Reshaping a nanobody against a putative quinol monooxygenase from Acinetobacter

Target: MNNIYIIATMHFLDVNKDELHRELSSIVELSRAESGNIRYDLHQDQLNKNSFVFYEVWEDETTLNTHKTSQHFQDFFAFVNKHATDVTIKNLSLFEL

Starting nanobody: QVQLVESGGGLVQAGGSLRLSCAASGSPFSNAFSGWYRQAPGKQRELVATIFADIAEIYADSVKGRFTISRDNAKNTVYLQMNSLKPEDTAVYYCRHNDFKNGKREDYWGQGTQVTVSS

Here is the predicted structure of the unmutated complex.
């Protein structure tokens, strides 16, 4: 089975910072608790504090699909739909040398 | 220019089904939210369902299990399958597509299609 690698970049320009922090903490904590999650790391851009990057590794498509149907995923992406000013998501394959 | 063409609305009996379609031109559906909002008389426009690429499908609680959003990438079309319709689903349904370019969010709306559910 091949692991699924994801980089997601999101910008939040005009949103309440406490609300943003709660939403980000919730999705990170709950996603890391899923049995198929290998990695779920949130980064903030050092120069643009409104820019956040998720690095995710999932065991396979089945565990990723379970994540996508979870309540915490639904809640987070509803927040993204309402508040994000930019979203880019890349599905990646490990490039082995 | 982004253009949205909606179809599939109409009058239906309670418990019936309808399928809404929204075809988009001028903007790719990758890295974008595309979906449906509705507005009943005297109410604010509310999210019904939206899809982000092939990654996320988001539903209002009132429609979960009854409505299904999907997309056909080859046709640049998003669909809303509405089953087990209730009189409370009566509203004008608006297709919404957004675009994220250069750190700026651009939202596009269709003209709306009427859905009327009779008891």
């Amino acid at each position: 089975m091949n692991n699924i690698y994801i980089i997601a970049t999101m910008h939040f320009l005009d949103v309440n910072k406490d609300e943003l922090h709660r939403e980000l903490s919730s999705i990170v904590e709950l996603s890391r608790a899923e049995s198929g999650n290998i990695r779920y790391d949130l980064h903030q851009d050092q120069l643009n504090k409104n820019s956040f990057v998720f690095y995710e590794v999932w065991e396979d498509e089945t565990t990723l699909n379970t994540h996508k149907t979870s309540q915490h995923f639904q809640d987070f992406f509803a927040f993204v739909n309402k508040h994000a000013t930019d979203v880019t998501i890349k599905n990646l394959s490990l490039f082995e040398l | 220019q982004v253009q949205l063409v909606e179809s599939g609305g109409g009058l239906v009996q309670a418990g019936g089904s309808l399928r809404l379609s929204c075809a988009a031109s001028g903007s790719p559906f990758s890295n974008a939210f595309s979906g449906w909002y509705r507005q009943a008389p005297g109410k604010q426009r509310e999210l019904v369902a939206t899809i982000f690429a092939d990654i996320a499908e988001i539903y209002a609680d009132s429609v979960k299990g009854r409505f299904t959003i999907s997309r056909d990438n080859a046709k640049n079309t998003v669909y809303l399958q509405m089953n087990s319709l209730k009189p409370e689903d009566t509203a004008v349904y608006y297709c919404r597509h957004n675009d994220f370019k250069n750190g700026k969010r651009e939202d596009y709306w269709g003209q709306g299609t009427q859905v009327t559910v009779s008891s």

The nanobody starts against a target helix bearing F73, Q74, F77 and N81, and the strand that follows, from T85 to I89. Numbering is sequential along each chain, not by an antibody scheme. All structures and outcomes are computed predictions, with nothing measured in a lab. Each step makes replacements in the binder and is compared with the incumbent, the best design so far.

1. Binder N31 in CDR1 grazes target V87, T88 and I89, E57 in CDR2 has a backbone hydrogen bond with target Q74, and K104 in CDR3 grazes target T85. Is this a worse binder after N31L/E57D/K104R? Prediction: Yes, far worse. No reliable placement emerges, so even though two replacements are conservative, none can be blamed or cleared.

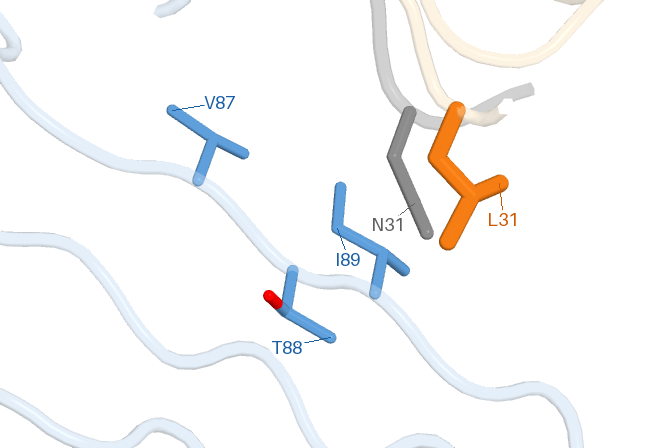
N31L overlaid on the incumbent's pose beside target V87, T88 and I89, with the old side chain gray, the new one orange and target residues blue. These views use one predicted model apiece and draw its polar contacts as dashes; only those that persist from model to model count as bonds in the text.

2. Binder N31 skims the strand, F52 in CDR2 rests on target V87 and I89, and I55 meets I89. Would N31R/F52Y/I55M bind less well? Prediction: Yes, far less well, with no dependable pose. Added charge or a hydroxyl may suit this hydrophobic stretch poorly.

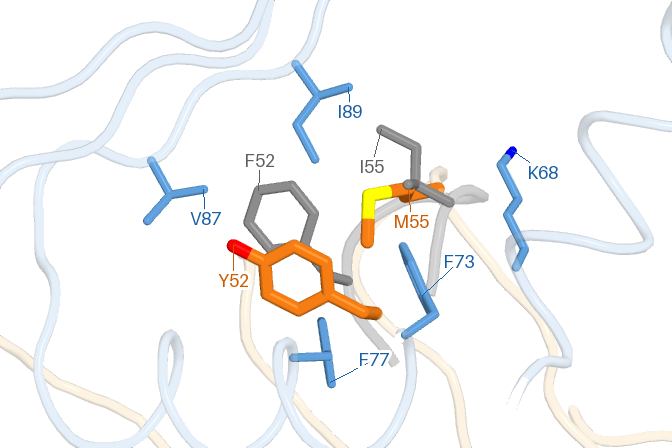
F52Y and I55M with target F73, F77, V87 and I89.

3. Binder I55 touches only target I89, I58 lies against Q74, F77 and A78, and N102 has no lasting contact. Does I55W/I58L/N102S bind less well? Prediction: No, it binds better and becomes the incumbent. W55 reaches target I6, K68, F73, F77 and I89, with a hydrogen bond to N91 and a backbone one with K68. Binder F52 also gains F77. L58 keeps the same partners and S102 has none, so the large indole spanning helix and strands is the likeliest cause, though it is not tested alone.

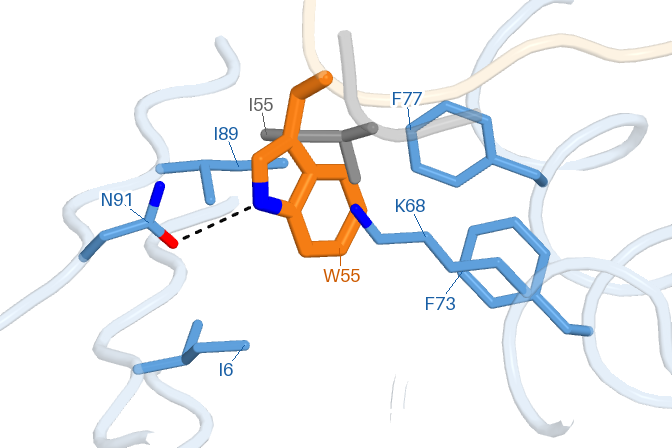
I55W among target I6, K68, F73, F77, I89 and N91.

4. In CDR2, F52 covers target F77, V87 and I89, A56 nestles against F73 and F77, and Y59 has a backbone hydrogen bond with Q74. Does F52M/A56S/Y59R hold on as well as before? Prediction: No, far less well, and its position is uncertain. Losing two rings and putting a hydroxyl beside the target's phenylalanines could each contribute.

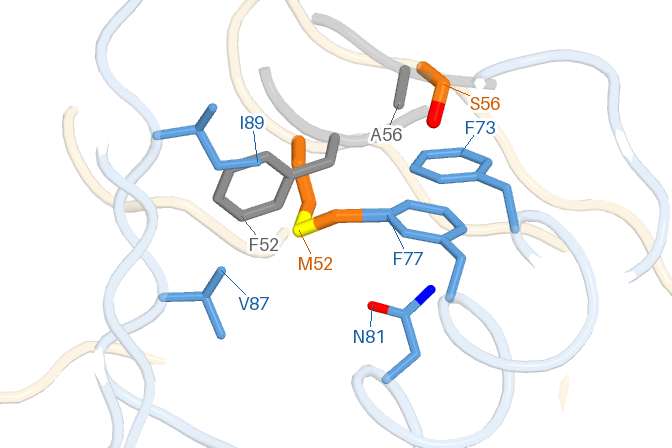
F52M and A56S near target F73, F77, V87 and I89.

5. Binder K104 only brushes target T85. Is the binder worse after K104V? Prediction: No, it binds about the same, and the incumbent stays. Valine brushes T85 too, suggesting that the lysine's charge does little at this edge.

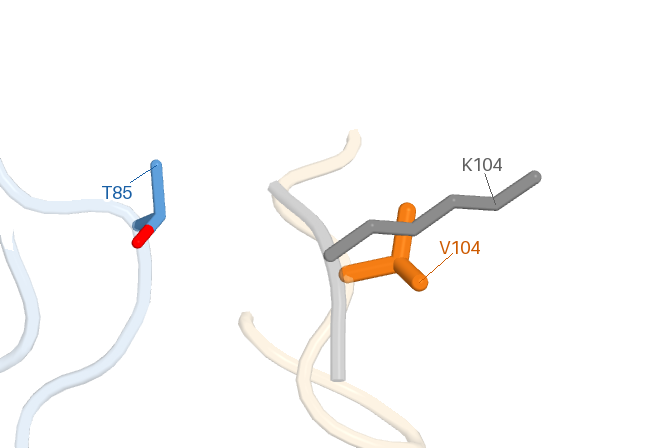
K104V beside target T85.

6. Binder F29 has no steady partner, W55 bridges helix and strands, and R105 in CDR3 hydrogen bonds to the backbone of target N81, K82 and A84. Would F29L/W55F/R105P bind less well? Prediction: Yes, far less well, with no trustworthy arrangement. Proline cannot donate arginine's hydrogen bonds and phenylalanine lacks the indole NH, but their effects cannot be separated.

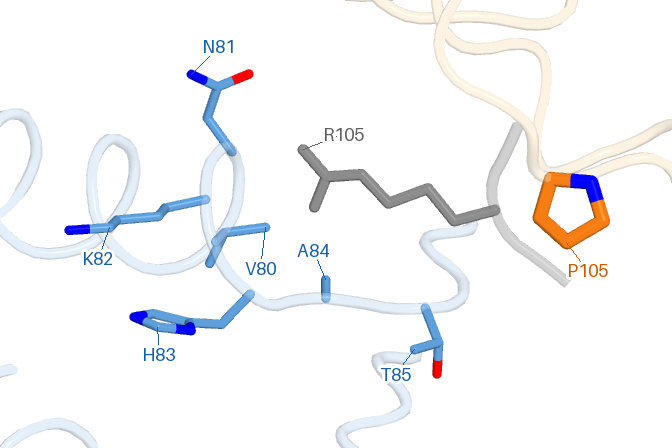
R105P overlaid on the incumbent's pose near target N81, K82 and A84.

7. Binder D99 in CDR3 makes no sustained contact with the target. Does D99I bind less well? Prediction: No, it binds better and is carried forward. I99 has no steady partner either, and hydrogen bonds from binder R96 to target N81 and from R105 to the K82 backbone disappear. The contacts do not explain the gain; a change in loop shape or charge is possible.

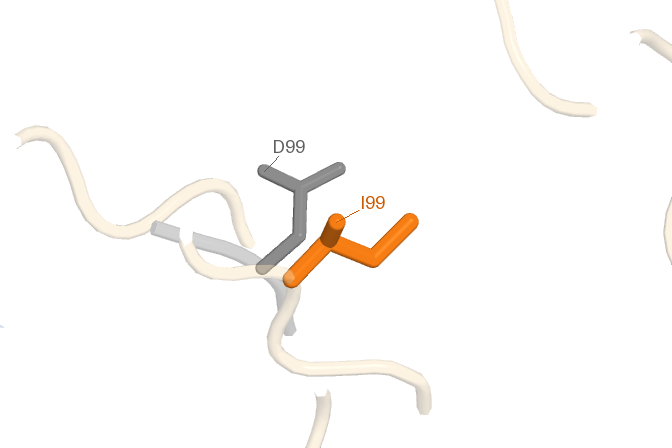
D99I, with no target residue close enough to draw.

8. Binder F33 in CDR1 leans on target F77, V80 and N81, F52 on F77, V87 and I89, and F100 in CDR3 on T85, D86 and V87. Does F33V/F52N/F100I hold on as well as before? Prediction: No, far less well, and no convincing complex forms. Swapping three rings for smaller side chains probably strips away too much nonpolar surface.

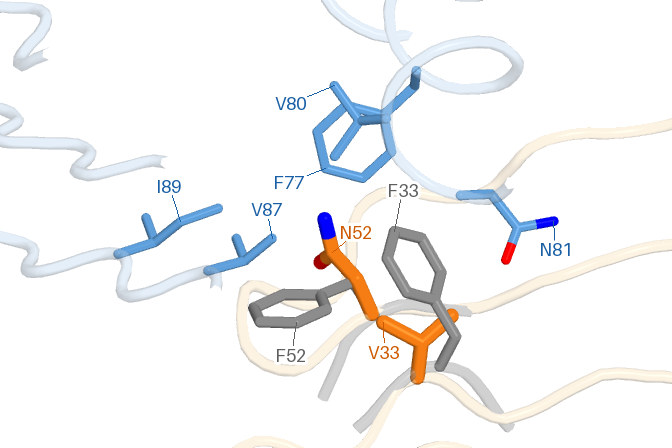
F33V and F52N overlaid on the incumbent's pose near target F77, V80, N81, V87 and I89.

9. Binder L58 contacts target Q74 and A78, while N98 grazes N81 and K104 grazes T85. Is the binder worse after L58I/N98T/K104V? Prediction: No, it binds better, and all three replacements are kept. The restored I58 meets target F73, Q74 and F77, and binder framework K64 gains a hydrogen bond to Q71, although F52 loses F77. T98 and V104 remain marginal. Isoleucine's branching may fit the helix better, but T98 could share the credit.

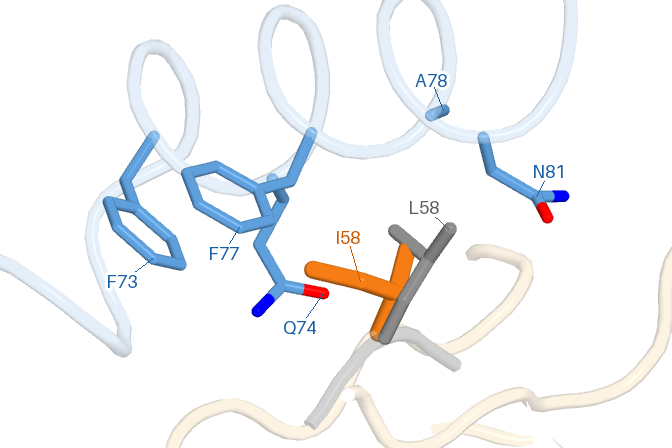
L58I against target F73, Q74, F77 and A78.

10. Binder W55 spans its hydrophobic patch and bonds to target N91. G103 skims T85 and D86, and R105 touches T85 and bonds to the N81 and A84 backbone. Would W55F/G103D/R105H bind less well? Prediction: Yes, far less well. F55 retains the packing but loses the N91 bond, and H105 merely grazes A84 and T85. D103 bonds to target H11 but sits near the likewise negative D86. Lost hydrogen bonds and repulsion are both plausible causes.

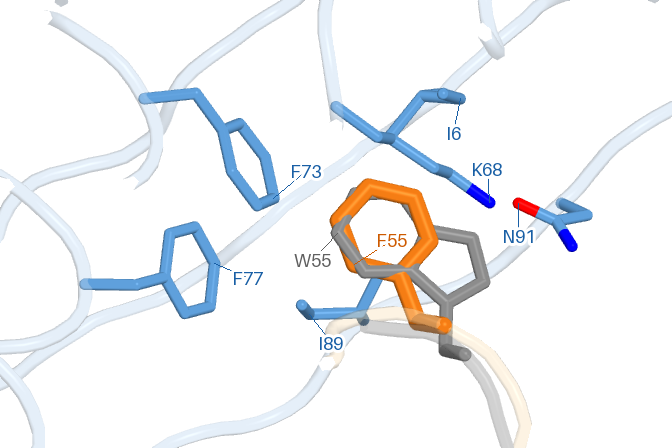
W55F among target I6, K68, F73, F77, I89 and N91.

11. Binder V104 lightly touches target T85. Does V104S bind less well? Prediction: No, just as well, so V104 stays. Serine makes the same light contact, and a new backbone hydrogen bond between binder G103 and target D86 brings no evident benefit.

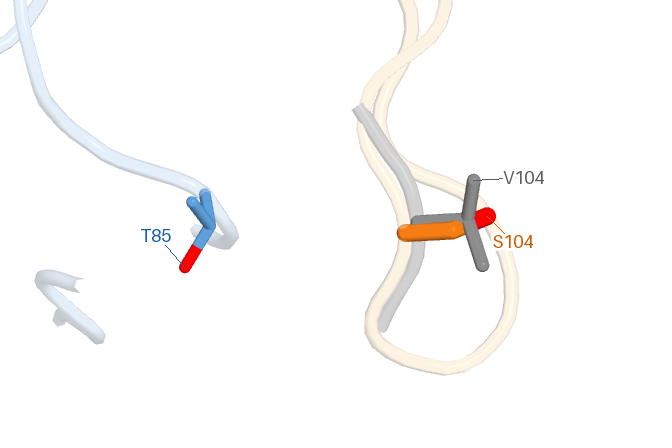
V104S beside target T85.

12. Binder F52 sits on target V87 and I89, T98 grazes N81, and G103 skims T85 and D86. Does F52W/T98I/G103D hold on as well as before? Prediction: No, far less well. W52 adds target T88 and I98 stays marginal, but binder W55 loses F77. D103 touches target L13 and hydrogen bonds with H11, T85 and D86, yet again brings negative charge close to D86. That repulsion, or crowding by the larger ring, may outweigh the added contacts.

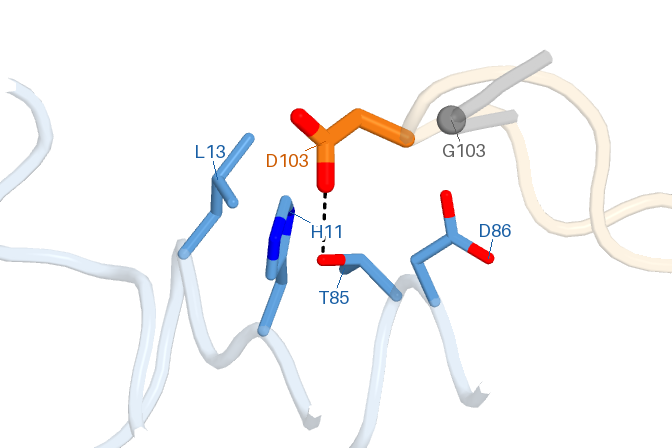
G103D near target H11, L13, T85 and D86.

13. Binder N31 now hydrogen bonds to the target V87 backbone, E57 has its backbone bond with Q74, and G103 skims T85 and D86. Is the binder worse after N31F/E57L/G103H? Prediction: Yes, it binds worse. H103 gains target H11 and bonds with T85 and D86, but F31 finds no steady partner and L57 only grazes Q74. Binder F33 and W55 lose F77 as F52 gains it, T50 meets N81, and the K68 backbone bond passes from W55 to D54. The binder seems to shift at the expense of its central contacts.

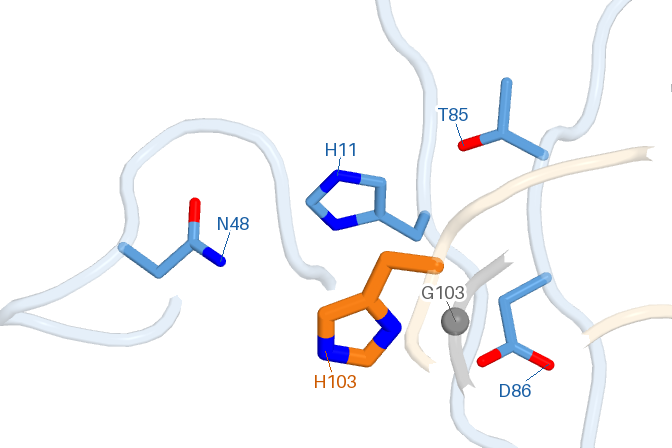
G103H near target H11, T85 and D86.

14. Binder N31 bonds to the target V87 backbone, F33 covers F77, V80 and N81, and W55 lies among I6, K68, F73, F77 and I89. Would N31F/F33I/W55E bind less well? Prediction: Yes, far less well, with no credible placement. A carboxylate in W55's largely hydrophobic surroundings is a likely liability, though the CDR1 replacements may also matter.

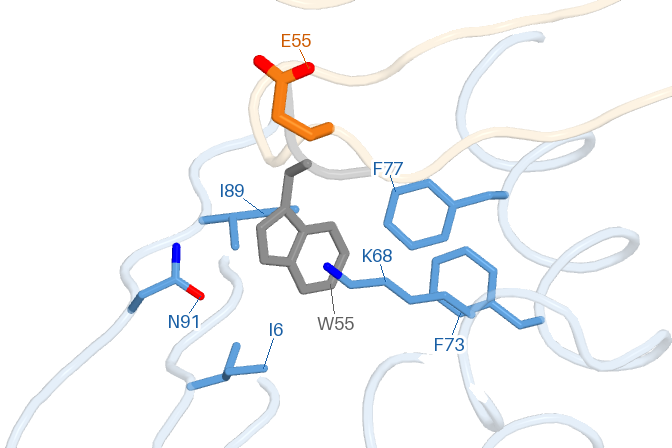
W55E overlaid on the incumbent's pose among target I6, K68, F73, F77, I89 and N91.

15. Binder V104 has only its glancing contact with target T85. Does V104K bind less well? Prediction: No, about as well, and the incumbent stands. Lysine grazes T85 as before, which suggests that the gain in step 9 comes from position 58 or 98.

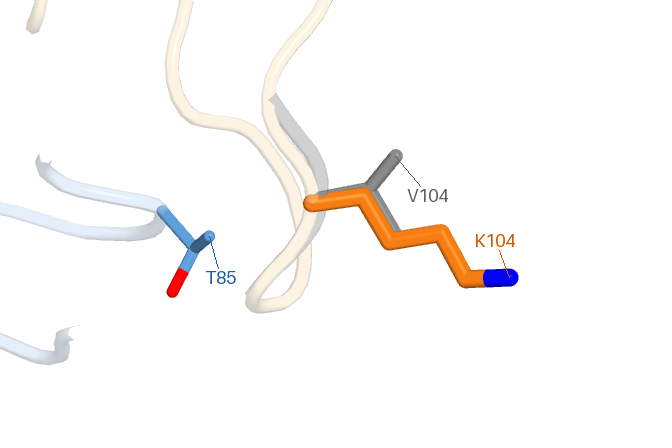
V104K beside target T85.

16. Binder I58 rests on target F73, Q74 and F77, T98 grazes N81, and R105 bonds to the N81 and A84 backbone. Does I58L/T98V/R105A hold on as well as before? Prediction: No, less well. L58 retreats to Q74 and A78, V98 has no steady partner, and A105 only brushes T85. Binder K64 loses Q71, and W55 loses F77 while F52 regains it. Poorer helix packing and the missing arginine bonds may both contribute.

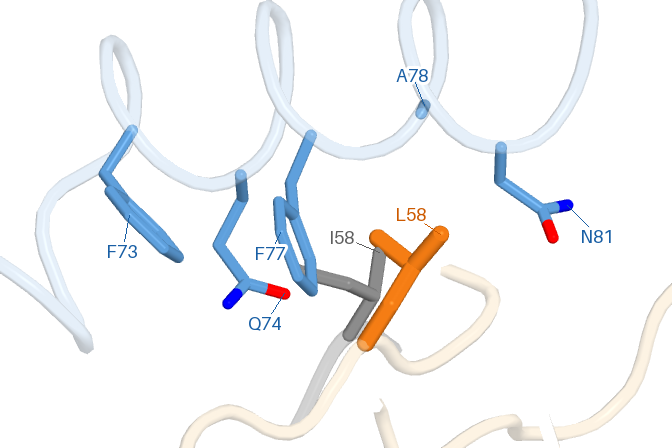
I58L against target F73, Q74, F77 and A78.

The best design overall comes from step 9 and differs from the start by I55W/N98T/D99I/N102S/K104V. It is predicted to bind far better than the start, with a confidently modelled interface.

Final nanobody: QVQLVESGGGLVQAGGSLRLSCAASGSPFSNAFSGWYRQAPGKQRELVATIFADWAEIYADSVKGRFTISRDNAKNTVYLQMNSLKPEDTAVYYCRHTIFKSGVREDYWGQGTQVTVSS

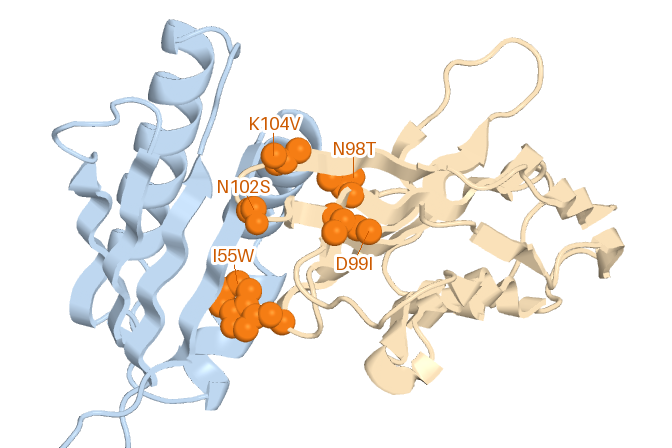
The final complex, with the target pale blue, the binder pale orange and side chains that differ from the start as orange spheres.

What does this target want from a binder? The predictions favor hydrophobic cover over target F73, F77, V87 and I89. Binder W55 supplies a broad ring and a hydrogen bond to N91, supported by small A56, branched I58 and the phenylalanines at 33, 52 and 100. Around them, the favored design has hydrogen bonds from binder R105 to the N81 and A84 backbone, N31 to the V87 backbone, Y37 to N81 and K64 to Q71, plus backbone bonds linking E57 and Y59 with Q74.

Binder position 104 tolerates lysine, valine or serine, and isoleucine is favored over aspartate at 99 despite making no steady contact. The predictions discourage shrinking the aromatic side chains, putting charge on the hydrophobic patch, replacing R105, or substituting G103, especially with an acid beside target D86. These cautions are inferences, since each rests on replacements made in combination.